The target is an XRE family transcriptional regulator from Anaeromyxobacter: MKVNDRLRAQRTKLGLTDAEVASGAQLSRDEFRDLEQHEDEAVHVLHLRNLRLLCEVLGVDALDLLGIPCASCAGSDVGRSRGGRHDVVRERRVALGLSQADLADRIGFEAGVVDDIERDPDYLERWSAGLVLSLAEVLAVPPQVLLDVRCPKCGR

The starting design is a 63-residue minibinder: MPKLARILQLVEDIVEENAGASADEMVEAIYEAKERNKDDDAYVEALEQLIYKVRKAKKEAEQ

Modelled complex:
Amino acid sequence: MKVNDRLRAQRTKLGLTDAEVASGAQLSRDEFRDLEQHEDEAVHVLHLRNLRLLCEVLGVDALDLLGIPCASCAGSDVGRSRGGRHDVVRERRVALGLSQADLADRIGFEAGVVDDIERDPDYLERWSAGLVLSLAEVLAVPPQVLLDVRCPKCGR
Amino acid sequence: MPKLARILQLVEDIVEENAGASADEMVEAIYEAKERNKDDDAYVEALEQLIYKVRKAKKEAEQ
Repeated sequence: MKVNDRLRAQRTKLGLTDAEVASGAQLSRDEFRDLEQHEDEAVHVLHLRNLRLLCEVLGVDALDLLGIPCASCAGSDVGRSRGGRHDVVRERRVALGLSQADLADRIGFEAGVVDDIERDPDYLERWSAGLVLSLAEVLAVPPQVLLDVRCPKCGR
Repeated sequence: MPKLARILQLVEDIVEENAGASADEMVEAIYEAKERNKDDDAYVEALEQLIYKVRKAKKEAEQ
């Protein structure tokens, strides 16, 4: 089931209007309607801050909404850092032998963007889920680490 | 027109309007578009990727 279909199904299940969900997620009604009508909007347009609010309004887990299995429930180490996801990015980049410019080149940005990501645990909140997933893939880390979400089943 | 399509249209319009310009002139136009859209993270994200692509193309052409 695609993300837009999951959004519509969950809103309908809860008996909420598009206006109520949009208000709770701090989106315009038109923005939320786009998320329900077009399969790619939630992944490429919606930034993580609003994704969190949307999940809260709909009472759904972000990993389930995005169709991403929990790495820990699947038997893998999640690999969190004590400092948070910005430290995971730096540690994994260094472990892979990549300069900040090398990593930036792989995700399609100038090197200063990687420096911003590594200095601020909240920088990724302004990015689309699609970009964060691409970063997780390049670094070979579970998406839940960079999305900064905990699995509701195992807490990891 | 969904928001993703509107963003992609803006990117295409910038490239077309600046087709004869230098890479530096095109990057300046992209920065102006980024400032106009600075409150919308989806637009900012796409425009930052466009800056990267323009500069990469210039660098590769100089090799």

The site has two main patches. The binder's N-terminus and first helix meet an acidic patch, where target Glu31, Asp34 and Glu41 accompany His44 and Val45. The binder's third helix runs past target His47 and Arg126 to a hydrophobic patch around Phe109 and Leu131, bordered by Asp105 and Glu110.

All structures and binding outcomes here are computer predictions, not measurements. Each mutant is built on, and compared with, the best design so far, called the working design.

## Mutant 1

With Pro2Ile, Asp41Ile and Glu45Leu on the binder, predicted binding falls below that of the starting design. Ile2 gains contacts, but Ile41 loses the salt bridge to target Arg49, and Leu45 trades hydrogen bonds with target Ser128 for contact with Phe109. Binder Lys3 also lets go of target Glu31 and Asp34. The added packing may not repay these polar losses, and the mutations are dropped.

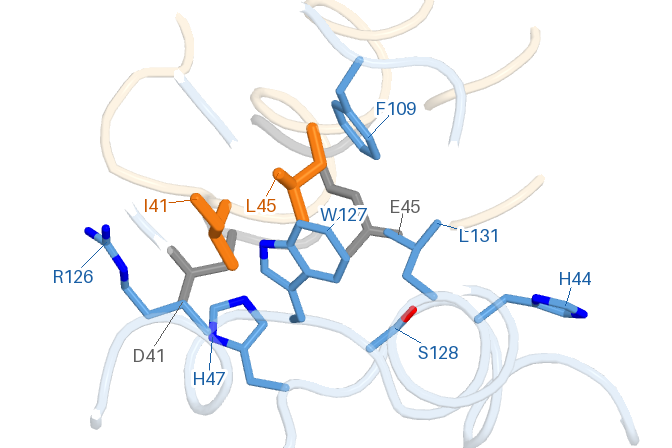
Glu45Leu and Asp41Ile near target His47, Phe109, Arg126 and Ser128, with old side chains gray, new ones orange and target residues blue. Dashes in these pictures mark polar contacts in a single prediction; the text goes by what most predictions agree on, which may be fewer bonds.

## Mutant 2

Against the working design, Lys3Arg with Ala42Pro likely loses on binding. Arg3 stays positive, yet exchanges the links to target Glu31 and Asp34 for a backbone hydrogen bond to Glu41. Pro42 touches target Val45 as alanine does. Either mutation could be responsible, and neither is kept.

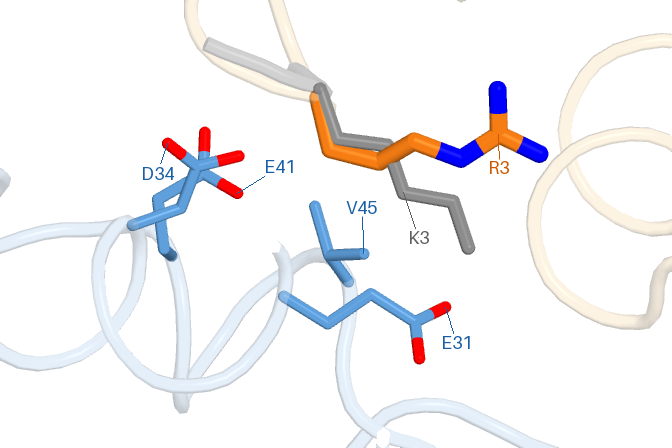
Lys3Arg with target Glu31, Asp34, Glu41 and Val45.

## Mutant 3

Once Pro2Thr and Asp41Pro are introduced, the binder is predicted to bind more tightly. Thr2 adds contact with target Asp34, and the backbone hydrogen bond of binder Lys3 moves from target Asp34 to Glu41. Pro41 gives up the salt bridge to target Arg49 but still rests against His47 and Arg126. Proline often suits the start of a helix and may steady the third helix here, although the two effects cannot be separated. This mutant becomes the working design.

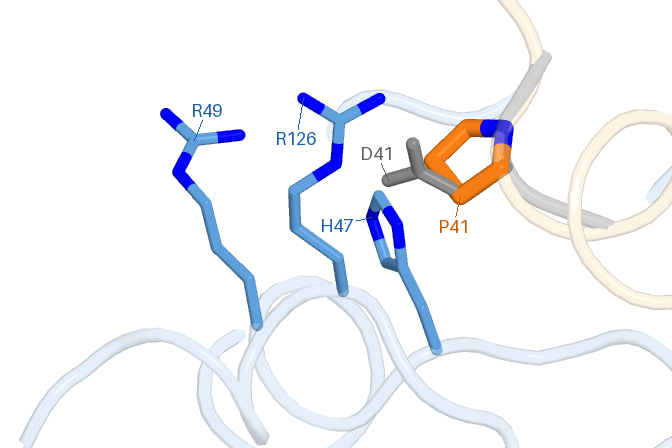
Asp41Pro with target His47, Arg49 and Arg126.

## Mutant 4

Leu4Glu badly hurts computed binding. Glu4 keeps the backbone hydrogen bond to target Glu41 and adds a hydrogen bond to His44, but brings its own negative charge close to Glu41. The binder shifts, and its Lys3 loses the bond to that glutamate. Charge repulsion is the likely cause, and leucine stays.

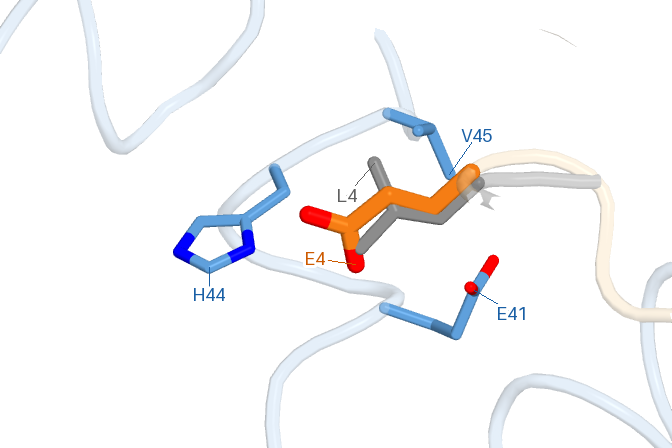
Leu4Glu beside target Glu41, His44 and Val45.

## Mutant 5

Ile7Val on the binder leaves predicted binding about level. Ile7 only grazes target Val45, and the shorter valine makes no lasting contact, so that touch appears to contribute little. The working design is unchanged.

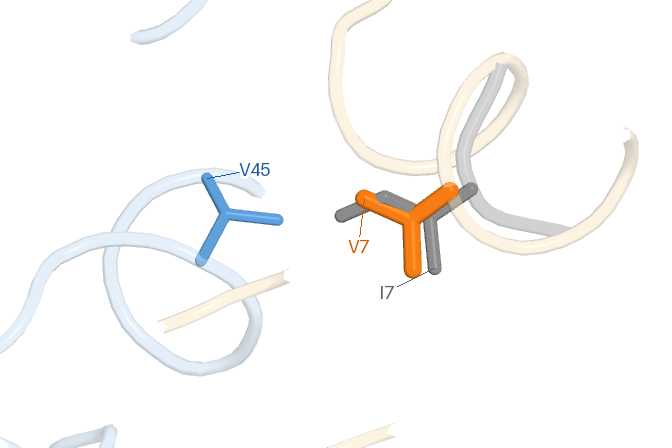
Ile7Val with target Val45.

## Mutant 6

Against the working design, Gln49Glu likely ties on binding. Glu49 stays against target Phe109 but leaves Leu131, while binder Glu45 picks up target Phe109 and Trp127. Contacts also change at binder Lys3 and Pro41. The gains and losses may cancel, and glutamine is retained.

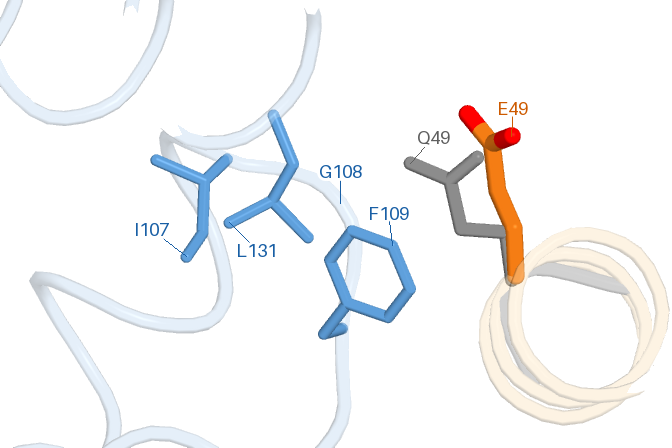
Gln49Glu near target Ile107, Gly108, Phe109 and Leu131.

## Mutant 7

Once Arg55His is introduced, the modelled binding is neither clearly tighter nor weaker. The salt bridge to target Glu110 gives way to a hydrogen bond and packing with the same residue, suggesting that either kind of polar partner serves. Arginine remains.

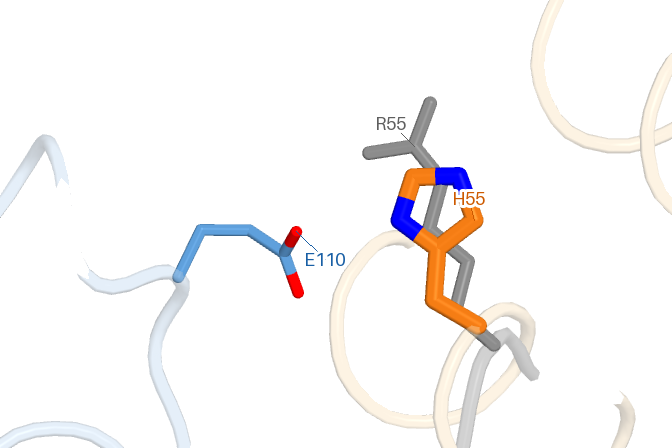
Arg55His facing target Glu110.

## Mutant 8

The combination of Lys3Pro, Leu4Ile and Ala42Ile severely hurts predicted binding and is discarded. The mutant cannot be placed reliably on the target, so its contacts are unknown. All three original residues touch target Val45, and Lys3 also pairs with target Glu31. Proline removes that charge and a backbone NH, while the branched isoleucines may fit poorly, but no single cause is isolated.

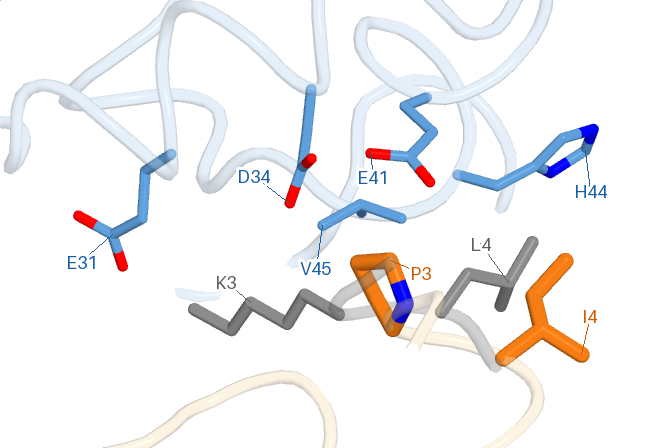
Lys3Pro and Leu4Ile with target Glu31, Glu41, His44 and Val45.

## Mutant 9

Against the working design, Leu4Trp, Ile7Phe and Tyr52Trp together likely lose heavily on binding. No dependable binding mode emerges. Larger rings could crowd the surface around target Val45, and tryptophan lacks the hydroxyl with which Tyr52 can bond to target Asp105. Both explanations are tentative, and all three mutations are dropped.

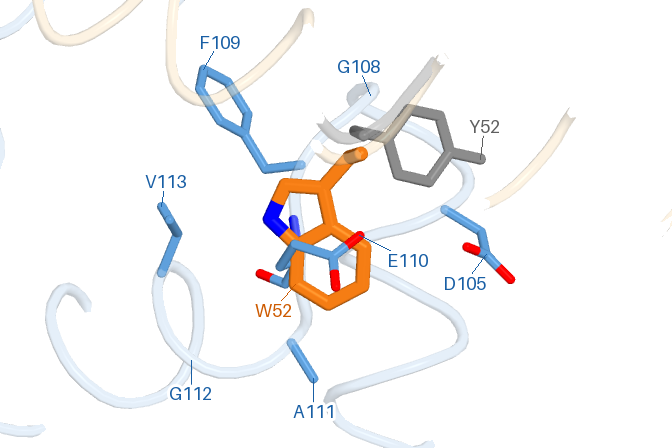
Tyr52Trp laid onto the earlier design's pose, near target Asp105, Gly108 and Phe109.

## Mutant 10

Once Leu4Arg is introduced, the binder is expected to hold more tightly. Arg4 preserves the backbone hydrogen bond to target Glu41 and adds a hydrogen bond to His44, though contact with Val45 lapses. Binder Thr2 also reaches target Glu41.

Glutamate at position 4 bonds to target His44 too, yet fares far worse, so that bond alone is an unlikely explanation. Charge fits both results: a positive side chain should suit this acidic patch, even with no salt bridge evident. Arg4 joins the working design.

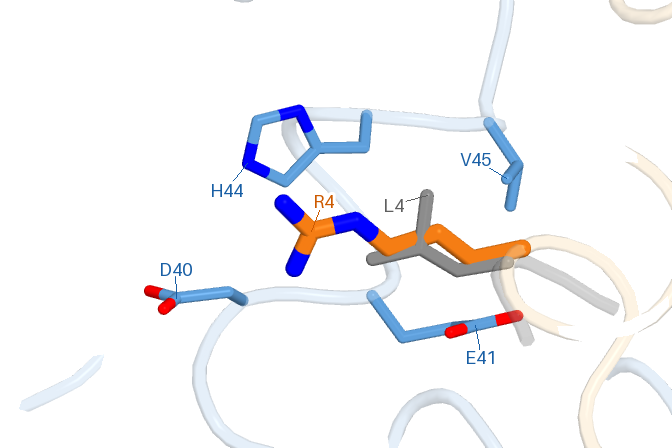
Leu4Arg among target Asp40, Glu41, His44 and Val45.

## Mutant 11

With Asp13Glu on the binder, computed binding is essentially flat. Neither side chain at this first-helix position holds a contact with the target, and the charge is conserved. The mutation is not carried forward.

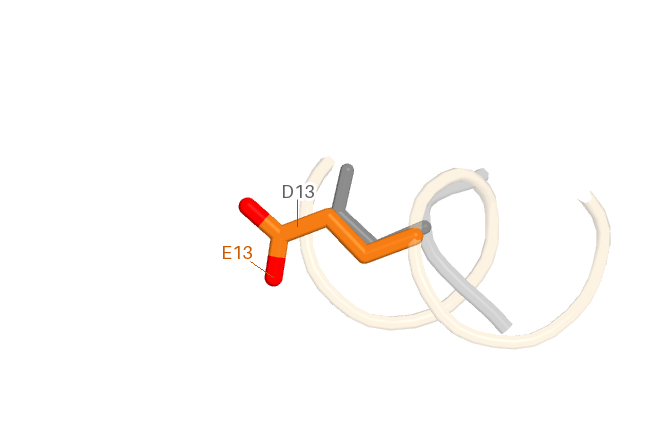
Asp13Glu, with no target residue close enough to be drawn.

## Mutant 12

Against the working design, Asn37His with Ala42Ser likely ties on binding. Position 37, in the second helix, makes no stable target contact in either form. Ser42 stays against target Val45 and adds a hydrogen bond to its backbone, perhaps only repaying the cost of taking a hydroxyl out of water. Neither mutation is adopted.

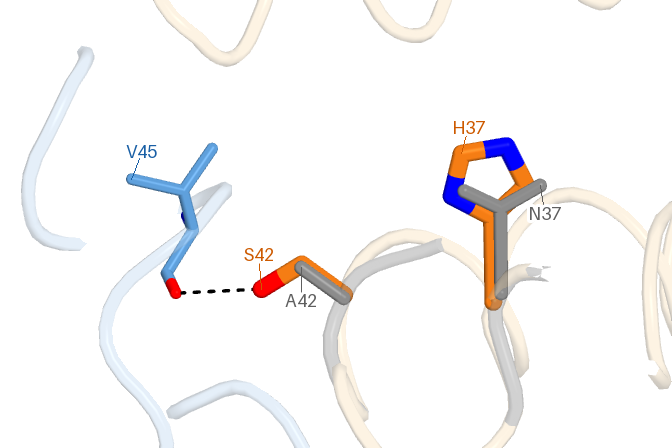
Ala42Ser and Asn37His with target Val45.

## Mutant 13

Once Asp39Glu, Glu45Asp and Glu48Leu are introduced, predicted binding tightens. Loop residue 39 has no lasting target contact before or after. The shorter Asp45 loses the hydrogen bonds to target Ser128 but still touches Leu131. Leu48 lays a hydrophobic side chain against target Phe109, plausibly a better match for the ring than a carboxylate. Binder Asp40 also no longer sits near the like charge of target Glu31. The credit cannot be divided, and all three mutations enter the working design.

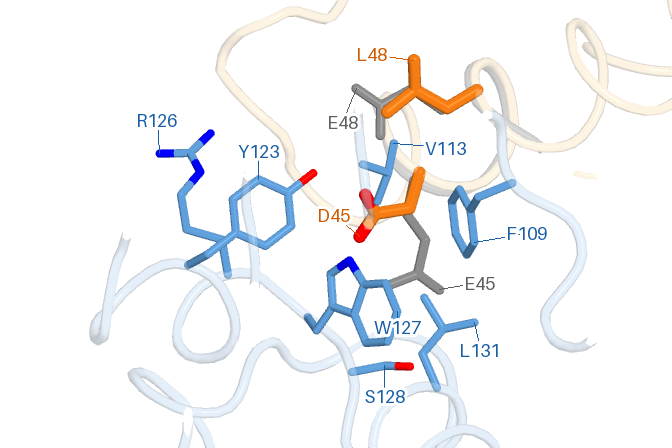
Glu45Asp and Glu48Leu near target Phe109, Trp127, Ser128 and Leu131.

## Mutant 14

Restoring two starting residues, through Pro41Asp and Asp45Glu, hurts modelled binding. Asp41 gains a hydrogen bond to target His47 and a salt bridge to Arg126, and Glu45 recovers its bonds to target Ser128. These gains do not explain the decline. The loss of proline's rigidity may, as may the return of binder Asp40 to the vicinity of target Glu31. The working design stands.

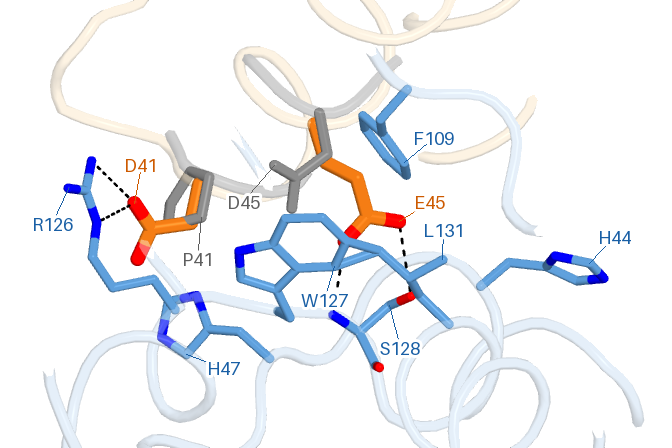
Asp45Glu and Pro41Asp near target His47, Arg126, Ser128 and Leu131.

## Mutant 15

With Pro41Phe and Gln49Glu on the binder, predicted binding drops sharply. The complex is too uncertain to assign contacts. Phenylalanine may be too bulky beside target His47 and Arg126. Gln49Glu alone is neutral in mutant 6, but Gln49 now bonds to the backbone of target Ile107, so its replacement could also matter. Both mutations are rejected.

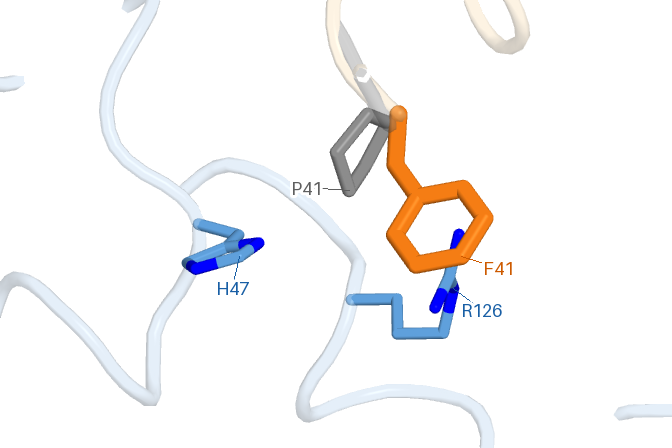
Pro41Phe laid onto the earlier design's pose, beside target His47 and Arg126.

## Mutant 16

Against the working design, Lys38Tyr with Pro41Asn likely loses on binding. In the loop, Tyr38 loses lysine's glancing contact with target Arg126. Asn41 still touches that arginine but replaces packing against target His47 with a hydrogen bond. The result is consistent with a preference for proline, without proving it, and the pair is set aside.

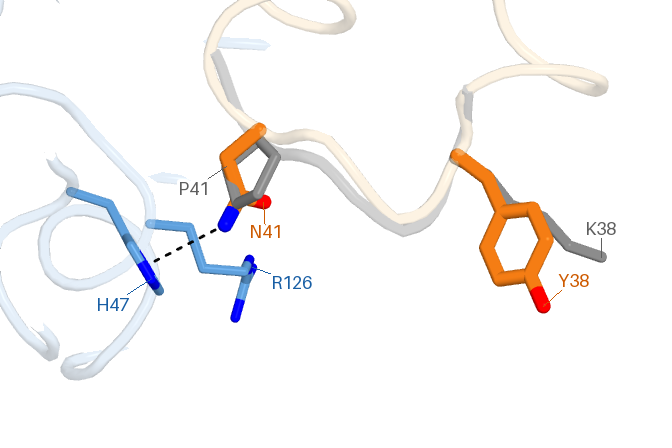
Pro41Asn and Lys38Tyr with target His47 and Arg126.

## Mutant 17

Once Tyr52Met is introduced, the binder is predicted to be far weaker. Tyr52 lies against target Asp105, Gly108 and Phe109 and hydrogen bonds to Asp105, whereas the mutant finds no convincing placement. Flexible methionine has neither a flat ring nor a hydroxyl, so this single mutation suggests that tyrosine acts as an anchor. Tyr52 stays.

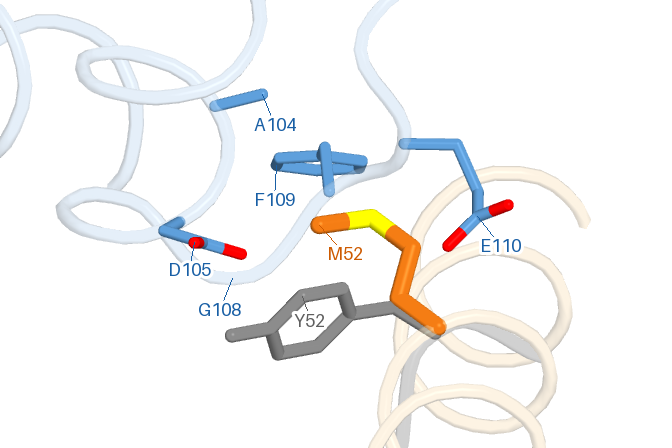
Tyr52Met laid onto the earlier design's pose, near target Asp105, Gly108 and Phe109.

## Mutant 18

Arg4Leu with Gln49Met greatly hurts computed binding, and the binder's position becomes uncertain. Leucine removes the positive charge near target Glu41, and the methionine side chain cannot replace glutamine's hydrogen bond to the backbone of target Ile107. Earlier designs dock with Leu4, so position 49 or the combination may account for the size of the loss. Neither mutation is kept.

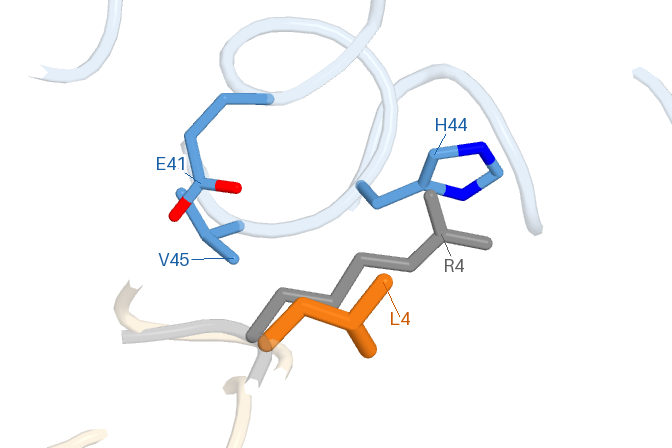
Arg4Leu laid onto the earlier design's pose, beside target Glu41, His44 and Val45.

## The final design

The best design overall is mutant 13: MTKRARILQLVEDIVEENAGASADEMVEAIYEAKERNKEDPAYVDALLQLIYKVRKAKKEAEQ

It carries Pro2Thr, Leu4Arg, Asp39Glu, Asp41Pro, Glu45Asp and Glu48Leu. Its interface is modelled with confidence, and its predicted binding is far better than that of the starting design.

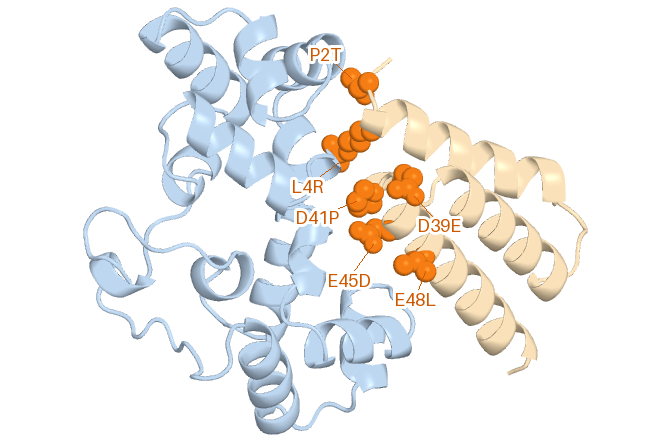
The final complex, with the target pale blue, the binder pale orange and side chains that differ from the start as orange spheres.

## What the target wants

At the acidic patch, the predictions favor backbone hydrogen bonds from binder Lys3 and Arg4 to target Glu41, supported by packing against target His38, His44 and Val45. Position 4 does best with a positive side chain, less well with leucine and far worse with glutamate.

Along the binder's third helix, they favor proline at 41 against target His47 and Arg126, a small residue at 42, and Asp45 and hydrophobic Leu48 against target Leu131 and Phe109, although these preferences come from combined mutations. Gln49 supplies a hydrogen bond to the target backbone. Tyr52, with its ring and hydroxyl, is the clearest anchor, while position 55 accepts arginine or histidine opposite target Glu110.

The predictions argue against a negative charge at binder position 4, against replacing Tyr52 and, less certainly, against bulky aromatics at 4 or 41. Extra hydrogen bonds do not reliably improve predicted binding, which appears to depend more on matching the charge and shape of each patch.